The target is the DUF4864 domain-containing protein from Aminobacter carboxidus.

Target sequence: MRSAAIALMLLVLALPARADHFSIHEVQKTITEQITAFRSGDHARAYELSAPNVRENYPTLASYMALIKDSFQPIADARAFVFGPVDEINISTITQEVIIEGSDGGTYQAFYTLELQGDGVWRITGVTIQQANDRLI

Starting nanobody, numbered sequentially along its chain: QVQLVESGGGLVQAGGSLRLSCTASGRTSGLNAMAWFRQAPGKEREFLATVFLSSGSTYYMDSVKGRFTISRDKGKNTVYLQMDSLKPEDTAVYYCTADENGPYNYQYWGQGTQVTVSS

In silico complex, binder last:
């Protein structure tokens, strides 16, 4: 038996399993699409990007947009935003911090929770928002 | 389309200070924000601070708040990271990033500048 047949034995290094760069990109895409939908007035699209639990609690587009106006205006009117840290809760649940420049010039922290849906789409199950730096003082 | 060049890295003793700078060039009119990240050996990139270019508003992670200050030179598309009270744990490659409207954040990255804090 000639050792030449073994010379092609590849060391299969298991790459570190980065917890799914694809999932993080898909989460960020959903968030970007929702903020873009608010900016363009495509409220039906913004509503579609929320998960069933949100739509069950706000079963009409009108009721959903009333929530957004009453409690999430800095998101709805965001001038700009950037992504902060991501926290991968599990394979199907990701929390993404978003730093938002509001139309008032203020800086806000938003914490988006997204869940992978049965159709393979990441949808928003919850958002909390606060003005930045108030929490740390 | 946008090039970012960092400078100001180096070796410093613990407790010391450094000022990093990052100059954006090219098609910069669409940029919304600039930010600083760092990557220590064997660790993931860590978001540190951002400045929104329209308002000048800033945001800092807790790990650097009070020690690091992000600022900008409005006329030169340059942002700075003033780093005070440096610790050995701040040793990393520091990256400038920039964001514009698009489907994903942080489209532009500098090459990085090394900061080494000796004990």
């Amino acid at each position: 038996m000639r050792s030449a047949a073994i010379a092609l034995m590849l060391l299969v290094l298991a790459l570190p399993a980065r917890a799914d760069h694809f999932s993080i990109h898909e989460v960020q895409k959903t968030i970007t699409e929702q903020i873009t939908a608010f900016r363009s007035g495509d409220h039906a699209r913004a509503y579609e990007l929320s998960a069933p639990n949100v739509r069950e609690n706000y079963p009409t587009l009108a009721s959903y947009m009333a929530l957004i106006k009453d409690s999430f205006q800095p998101i709805a009117d965001a001038r700009a935003f950037v992504f902060g840290p991501v926290d991968e809760i599990n394979i199907s649940t990701i929390t993404q911090e978003v730093i938002i420049e509001g139309s008032d010039g203020g800086t806000y922290q938003a914490f988006y929770t997204l869940e992978l849906q049965g159709d393979g789409v990441w949808r928003i199950t919850g958002v909390t928002i606060q003005q930045a730096n108030d929490r740390l003082i | 389309q946008v090039q970012l060049v960092e400078s100001g890295g180096g070796l410093v003793q613990a407790g010391g200070s450094l000022r990093l700078s990052c100059t954006a060039s090219g098609r910069t009119s669409g940029l919304n924000a600039m930010a600083w990240f760092r990557q220590a050996p064997g660790k993931e990139r860590e978001f540190l601070a951002t400045v929104f270019l329209s308002s000048g508003s800033t945001y800092y992670m807790d790990s650097v708040k009070g020690r690091f200050t992000i600022s900008r030179d409005k006329g030169k598309n340059t942002v700075y990271l003033q780093m005070d009270s440096l610790k050995p744990e701040d040793t990393a490659v520091y990256y400038c990033t920039a964001d514009e409207n698009g489907p994903y954040n942080y489209q532009y990255w500098g090459q990085g500048t090394q900061v080494t804090v000796s004990s």

Every structure and outcome here is a computed prediction, with nothing measured in a lab.

Problem: What is the verdict on giving the nanobody Thr50Met, Phe52Arg and Asn101Tyr?

Solution: Predicted to be very detrimental. In the starting design, our template, CDR2's Phe52 lies against target strand residues Ala80 to Val82 and Ile99 to Glu101. The binder's Thr50 meets target Val82, while its Asn101 grazes target Arg39. The variant cannot be placed reliably. A charge may suit Phe52's largely nonpolar patch poorly, but this step cannot separate the mutations.

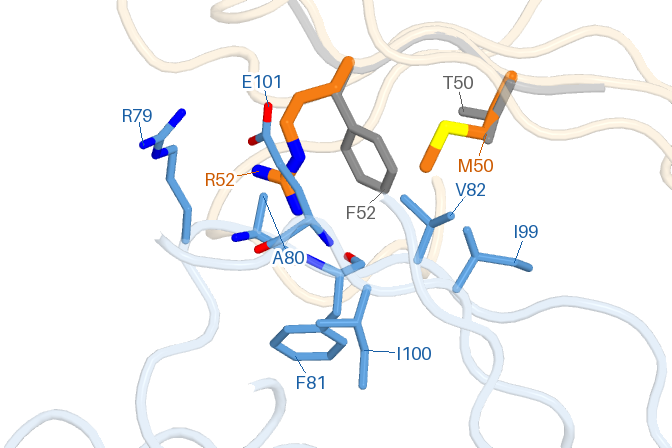
Phe52Arg and Thr50Met overlaid on the template's pose near target Val82 and Ile99, with old side chains gray, new ones orange and target residues blue. In every panel, a dashed line is a polar contact in that particular model; the discussion ignores those that don't recur across predictions.

Problem: Does Tyr104His give the target a stronger partner than the template?

Solution: No, a roughly equivalent one is predicted, so the template stays. Tyr104 in CDR3 rests on target His25, whereas histidine finds no lasting contact, suggesting that this interaction contributes little.

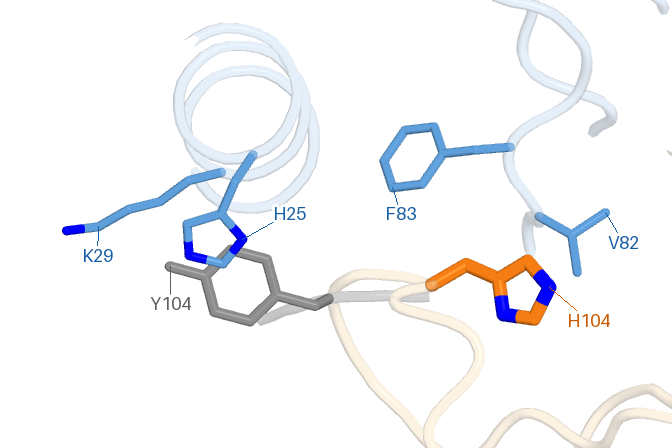
Tyr104His with target His25 and Lys29.

Problem: Would Phe52Leu hurt the binder's grip?

Solution: Yes, predicted binding weakens greatly, and no dependable pose emerges. Leucine is still hydrophobic, so the patch around target Val82 and Ile99 seems to need more than greasiness, perhaps a broad, flat ring.

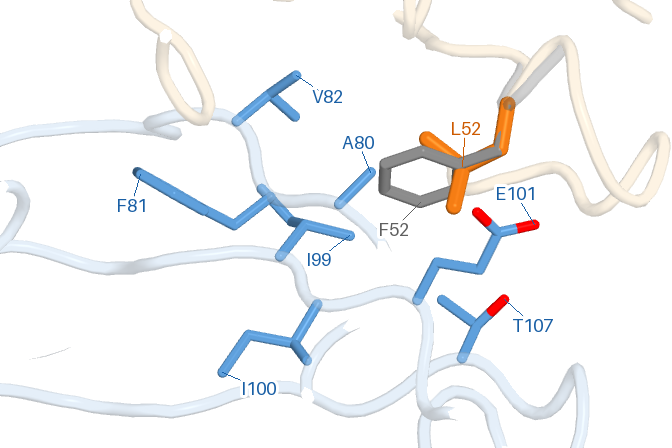
Phe52Leu overlaid on the template's pose, with target Ala80, Val82 and Ile99.

Problem: Up, down or flat: binding after Tyr59Ala and Pro103Trp?

Solution: Far down in the prediction, with the pose uncertain. The binder's Tyr59 hydrogen-bonds to target Glu97 and Gln109 and leans on target Ile99, Thr107 and Ala132. Alanine has neither its hydroxyl nor its reach. Yet tryptophan could also crowd the spot where binder Pro103 skims target Lys29 and Thr32.

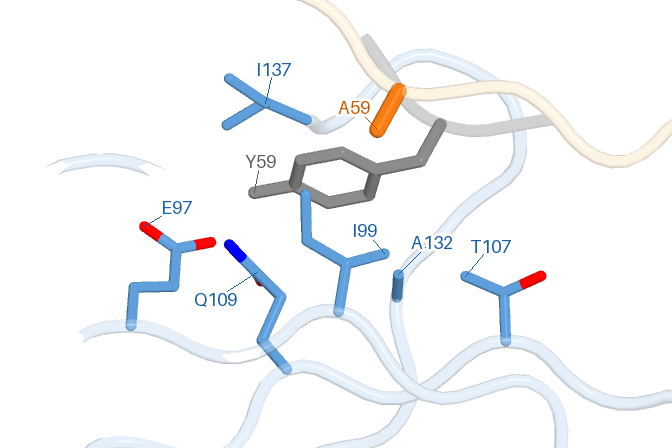
Tyr59Ala with target Glu97, Ile99 and Gln109.

Problem: How would binding shift if the binder took on Phe52Met, Asp99Gly and Asn105Asp?

Solution: It is expected to weaken sharply. All three original residues touch target Val82, and the variant has no trustworthy pose. Losing the aromatic ring is a plausible cause, though the CDR3 mutations may contribute.

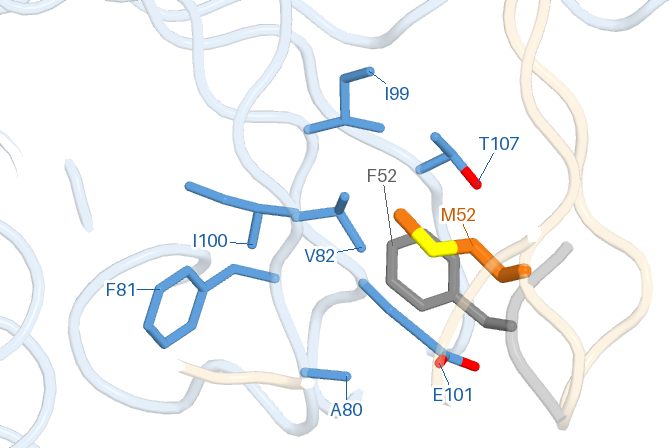
Phe52Met with target Phe81, Val82 and Ile99.

Problem: What is the verdict on Phe52Leu with Ser54Arg?

Solution: Strongly detrimental, as modelled. The binder's Ser54 only brushes target Arg79 and Glu101. Arginine could in principle pair with that glutamate, but the pose is unresolved and nothing suggests that it makes up for the leucine.

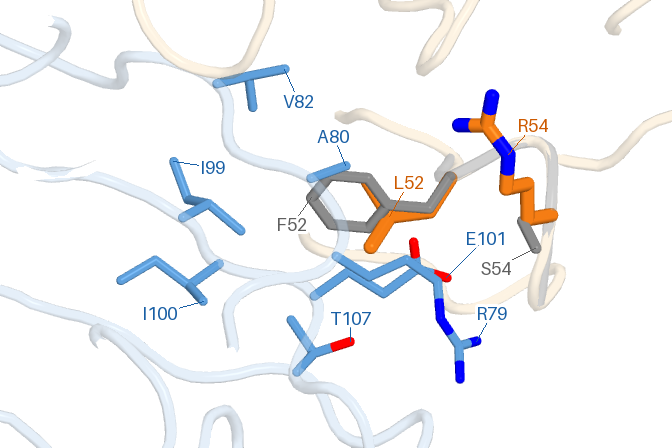
Phe52Leu and Ser54Arg overlaid on the template's pose, with target Arg79, Ile99 and Glu101.

Problem: Does Phe52Tyr make the nanobody a stronger partner?

Solution: No, a far weaker one is predicted, without a reliable pose. The ring survives and only a hydroxyl is added. Presumably the site against target Val82 and Ile99 lacks either room or a hydrogen-bond partner for it.

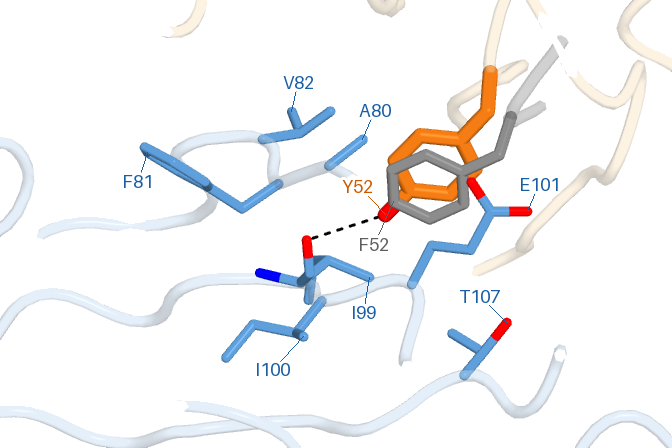
Phe52Tyr with target Val82, Ile99 and Glu101.

Problem: Would Asp99Asn, Asn105Ser and Tyr106Thr hurt the binder's grip?

Solution: No, the predicted grip improves, and this variant becomes the template. The pose shifts. Binder residue 99 trades packing on target Val82 for a hydrogen bond to the target's Phe81 backbone, and binder residue 105 moves from target Val82 and Phe83 to Thr32. The backbone of binder Asn101 also bonds to target Arg39.

In exchange, binder residue 106 gives up its packing and its bond to the target's Phe83 backbone, and binder Thr50 eases off target Val82. The new polar contacts may outweigh these losses, but no single mutation can take the credit.

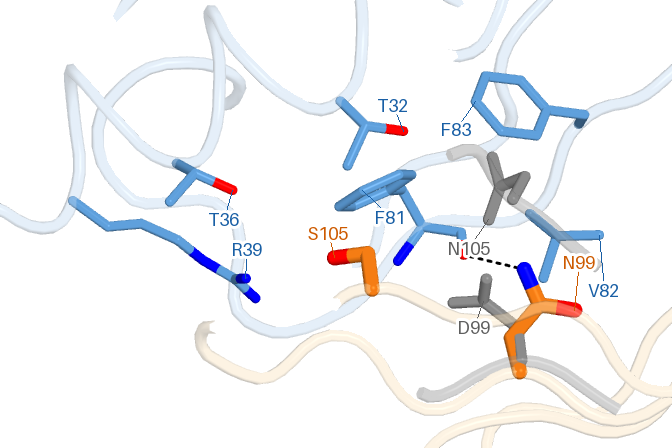
Asn105Ser and Asp99Asn, with the old binder overlaid on the new pose, near target Thr32, Arg39 and Phe81.

Problem: Does binding go up, go down or stay flat after Thr50Ile, Ser54Pro and Tyr59Arg?

Solution: Steeply down, by prediction. Binder residues 50 and 54 hardly reach the target, whereas Tyr59 bonds to target Glu97 and Gln109. Losing the tyrosine may matter, or proline may distort CDR2. With no credible pose, both remain conjecture.

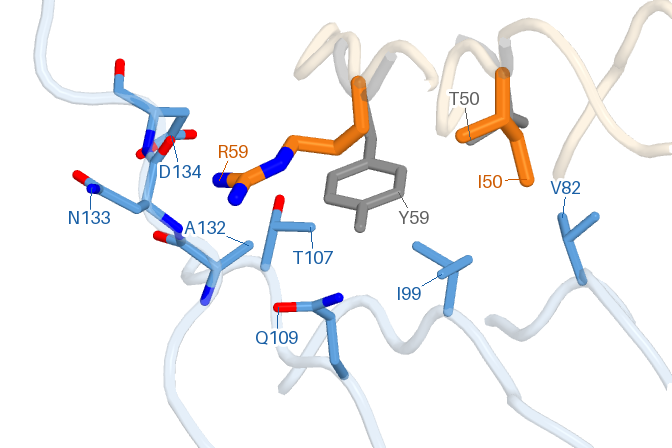
Tyr59Arg and Thr50Ile overlaid on the template's pose, with target Val82, Ile99 and Gln109.

Problem: How would binding respond to Ala33Ser, Phe52Ser and Asn101Asp?

Solution: It is predicted to weaken greatly, and the binder's placement becomes doubtful. Its Ala33 only grazes target Val82, but its Asn101 engages target Arg39, Ala80 and Phe81. Aspartate lacks the amide's hydrogen-bond donor, and serine cannot cover the surface that binder Phe52 does, so several losses may add up.

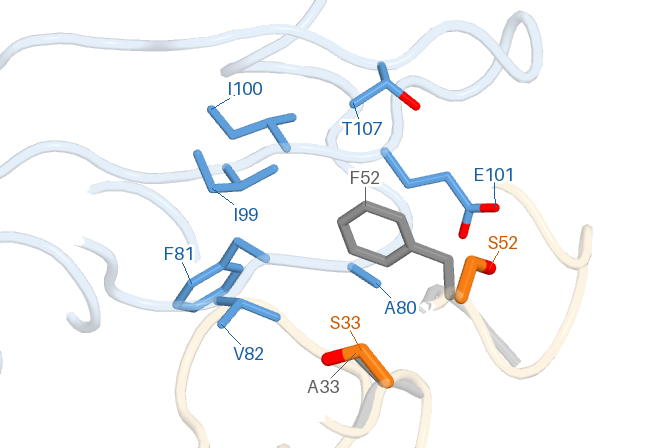
Phe52Ser and Ala33Ser overlaid on the template's pose, with target Ala80, Val82 and Ile99.

Problem: What is the verdict on Asn32Gly, Thr50Asp and Tyr59Leu?

Solution: Highly detrimental in the computation. Binder Leu59 still packs against target Ile99 but loses the hydrogen bonds to target Glu97 and Gln109. The binder's Gly32 scarcely reaches target Ala80, and its Asp50 brings charge near nonpolar target Val82. Binder Asn101 also lets go of target Arg39 and Phe81. New CDR3 contacts with target Thr36 and Phe81 apparently cannot compensate.

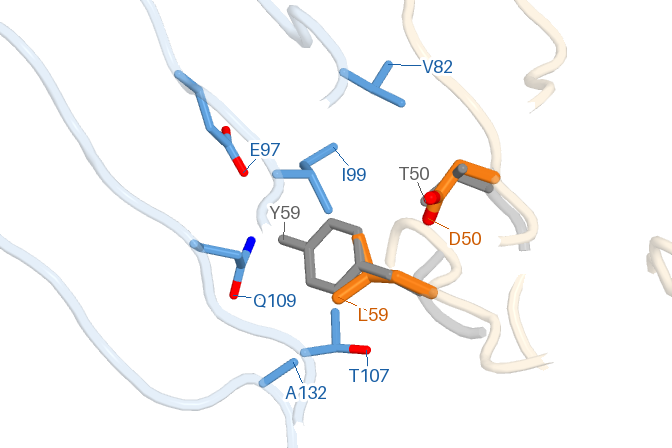
Tyr59Leu and Thr50Asp with target Val82, Glu97 and Gln109.

Problem: Do Gly30Ser and Ser105Asn give the target a stronger partner?

Solution: Yes, a stronger one is predicted, and both mutations enter the template. The binder's restored Asn105 keeps serine's contact with target Thr32 and also reaches target Phe81, although binder Asn99 loses its bond there. The longer side chain may be what helps. Binder residue 30 has no stable contact before or after, but could act indirectly.

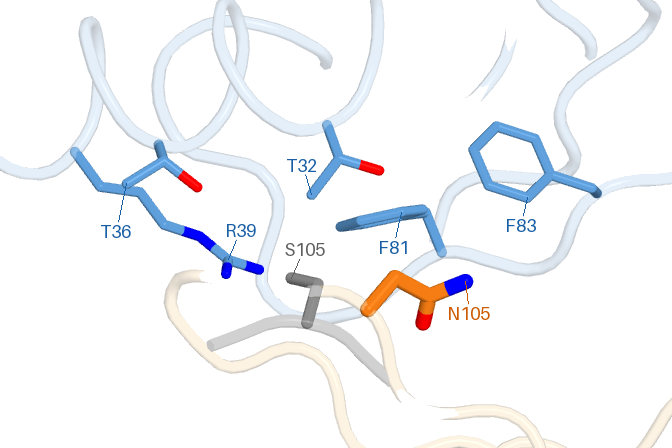
Ser105Asn with target Thr32 and Phe81.

Problem: Would Ser57His, Asn101Lys and Asn105Leu loosen the binder's hold?

Solution: Yes, modelled binding is much weaker. Binder Lys101 drops the contacts with target Arg39, Ala80 and Phe81, and binder Ser55 loses its backbone bond to target Glu101. However, the binder's His57 and Asn99 gain bonds to the target backbone at Gly105 and Phe81 respectively, and its Leu105 packs much as asparagine does. These mixed changes leave the cause unclear, though repulsion between lysine and target Arg39 is possible.

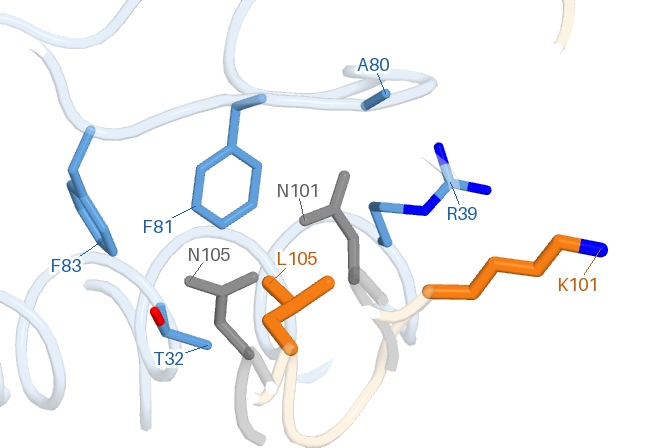
Asn105Leu and Asn101Lys with target Thr32, Arg39 and Phe81.

Problem: Up, down or flat: binding after Ser55Gln?

Solution: About flat, as predicted, and the template keeps serine. Binder Ser55 hydrogen-bonds to target Glu101, while glutamine merely skims that residue and target Arg79. Such bonds may be worth little where water can replace them.

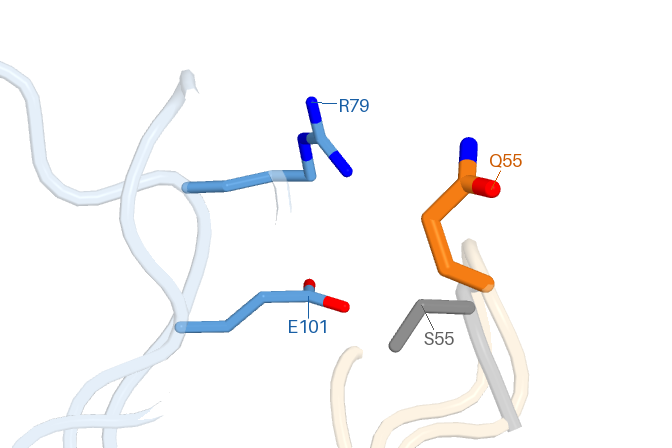
Ser55Gln with target Arg79 and Glu101.

Problem: How would binding shift if the binder took on Gln107Ala?

Solution: It is expected to stay about the same, so the template stands. Neither side chain holds a contact with the target. Binder Thr50 regains packing on target Val82, and binder Asn99 its bond to target Phe81, without evident benefit.

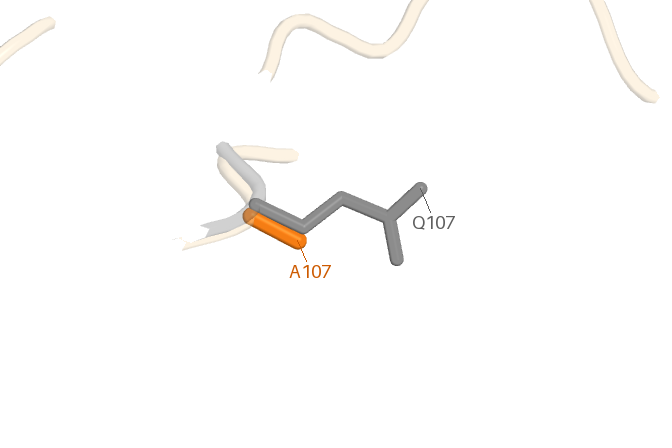
Gln107Ala, with no target residue near enough to draw.

Problem: What is the verdict on Asn101Ala?

Solution: Predicted to be beneficial, and it joins the template. Alanine gives up the contacts with target Arg39, Ala80 and Phe81, and binder Phe52 eases off target Val82. Meanwhile, binder Asn105 takes over the hydrogen bond to the target's Phe81 backbone. A small side chain may let CDR3 settle more comfortably, though the contacts alone do not explain the gain.

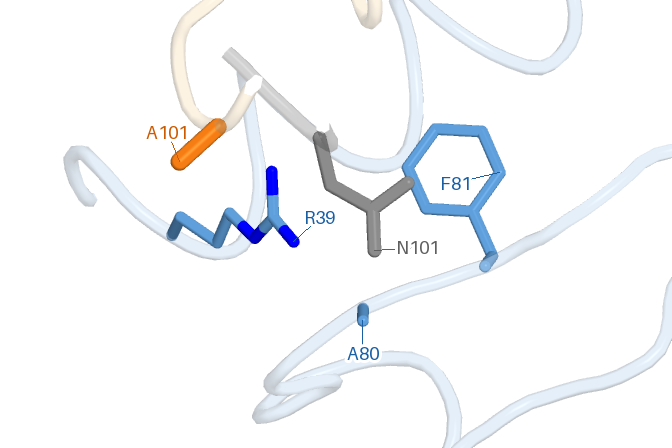
Asn101Ala with target Arg39, Ala80 and Phe81.

The best design overall carries Gly30Ser, Asp99Asn, Asn101Ala and Tyr106Thr, with position 105 back at asparagine. Its interface is confidently modelled, and its predicted binding is far better than at the start.

Final sequence: QVQLVESGGGLVQAGGSLRLSCTASGRTSSLNAMAWFRQAPGKEREFLATVFLSSGSTYYMDSVKGRFTISRDKGKNTVYLQMDSLKPEDTAVYYCTANEAGPYNTQYWGQGTQVTVSS

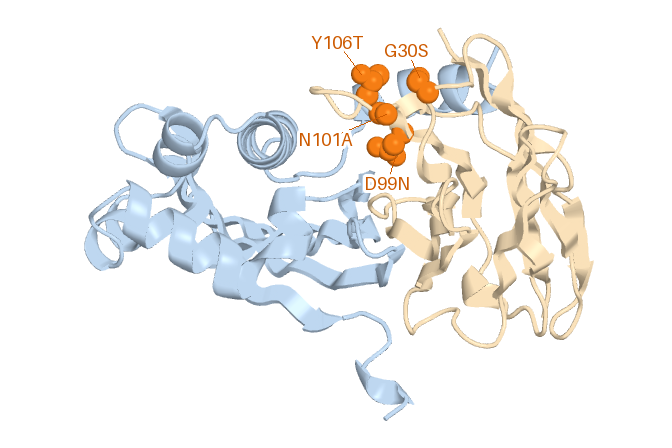
The final complex, with the target pale blue, the binder pale orange and side chains that differ from the start as orange spheres.

What, then, does this target want? The predictions favor aromatic CDR2 residues against its strands. Binder Phe52, over target Ala80, Phe81 and Ile99 to Glu101, is the clearest case, since even leucine or tyrosine alone is very costly. Binder Tyr59 combines packing with hydrogen bonds to target Glu97 and Gln109. Every variant lacking it fares much worse, though each carries other mutations. The binder's framework Phe47 and Met61 add hydrophobic contact around target Pro85, and its Asn32 meets target Ala80, but none is tested alone.

In CDR3, the predictions favor a small alanine at 101 alongside an asparagine at 105 that bonds to the target's Phe81 backbone, while the binder's Pro103 backbone bonds to target Thr36. They tolerate the mutations tried at binder positions 55, 104 and 107. They argue against replacing either CDR2 ring and, more tentatively, against charge or bulk at binder positions 50 and 101, which is seen only in combination with other changes.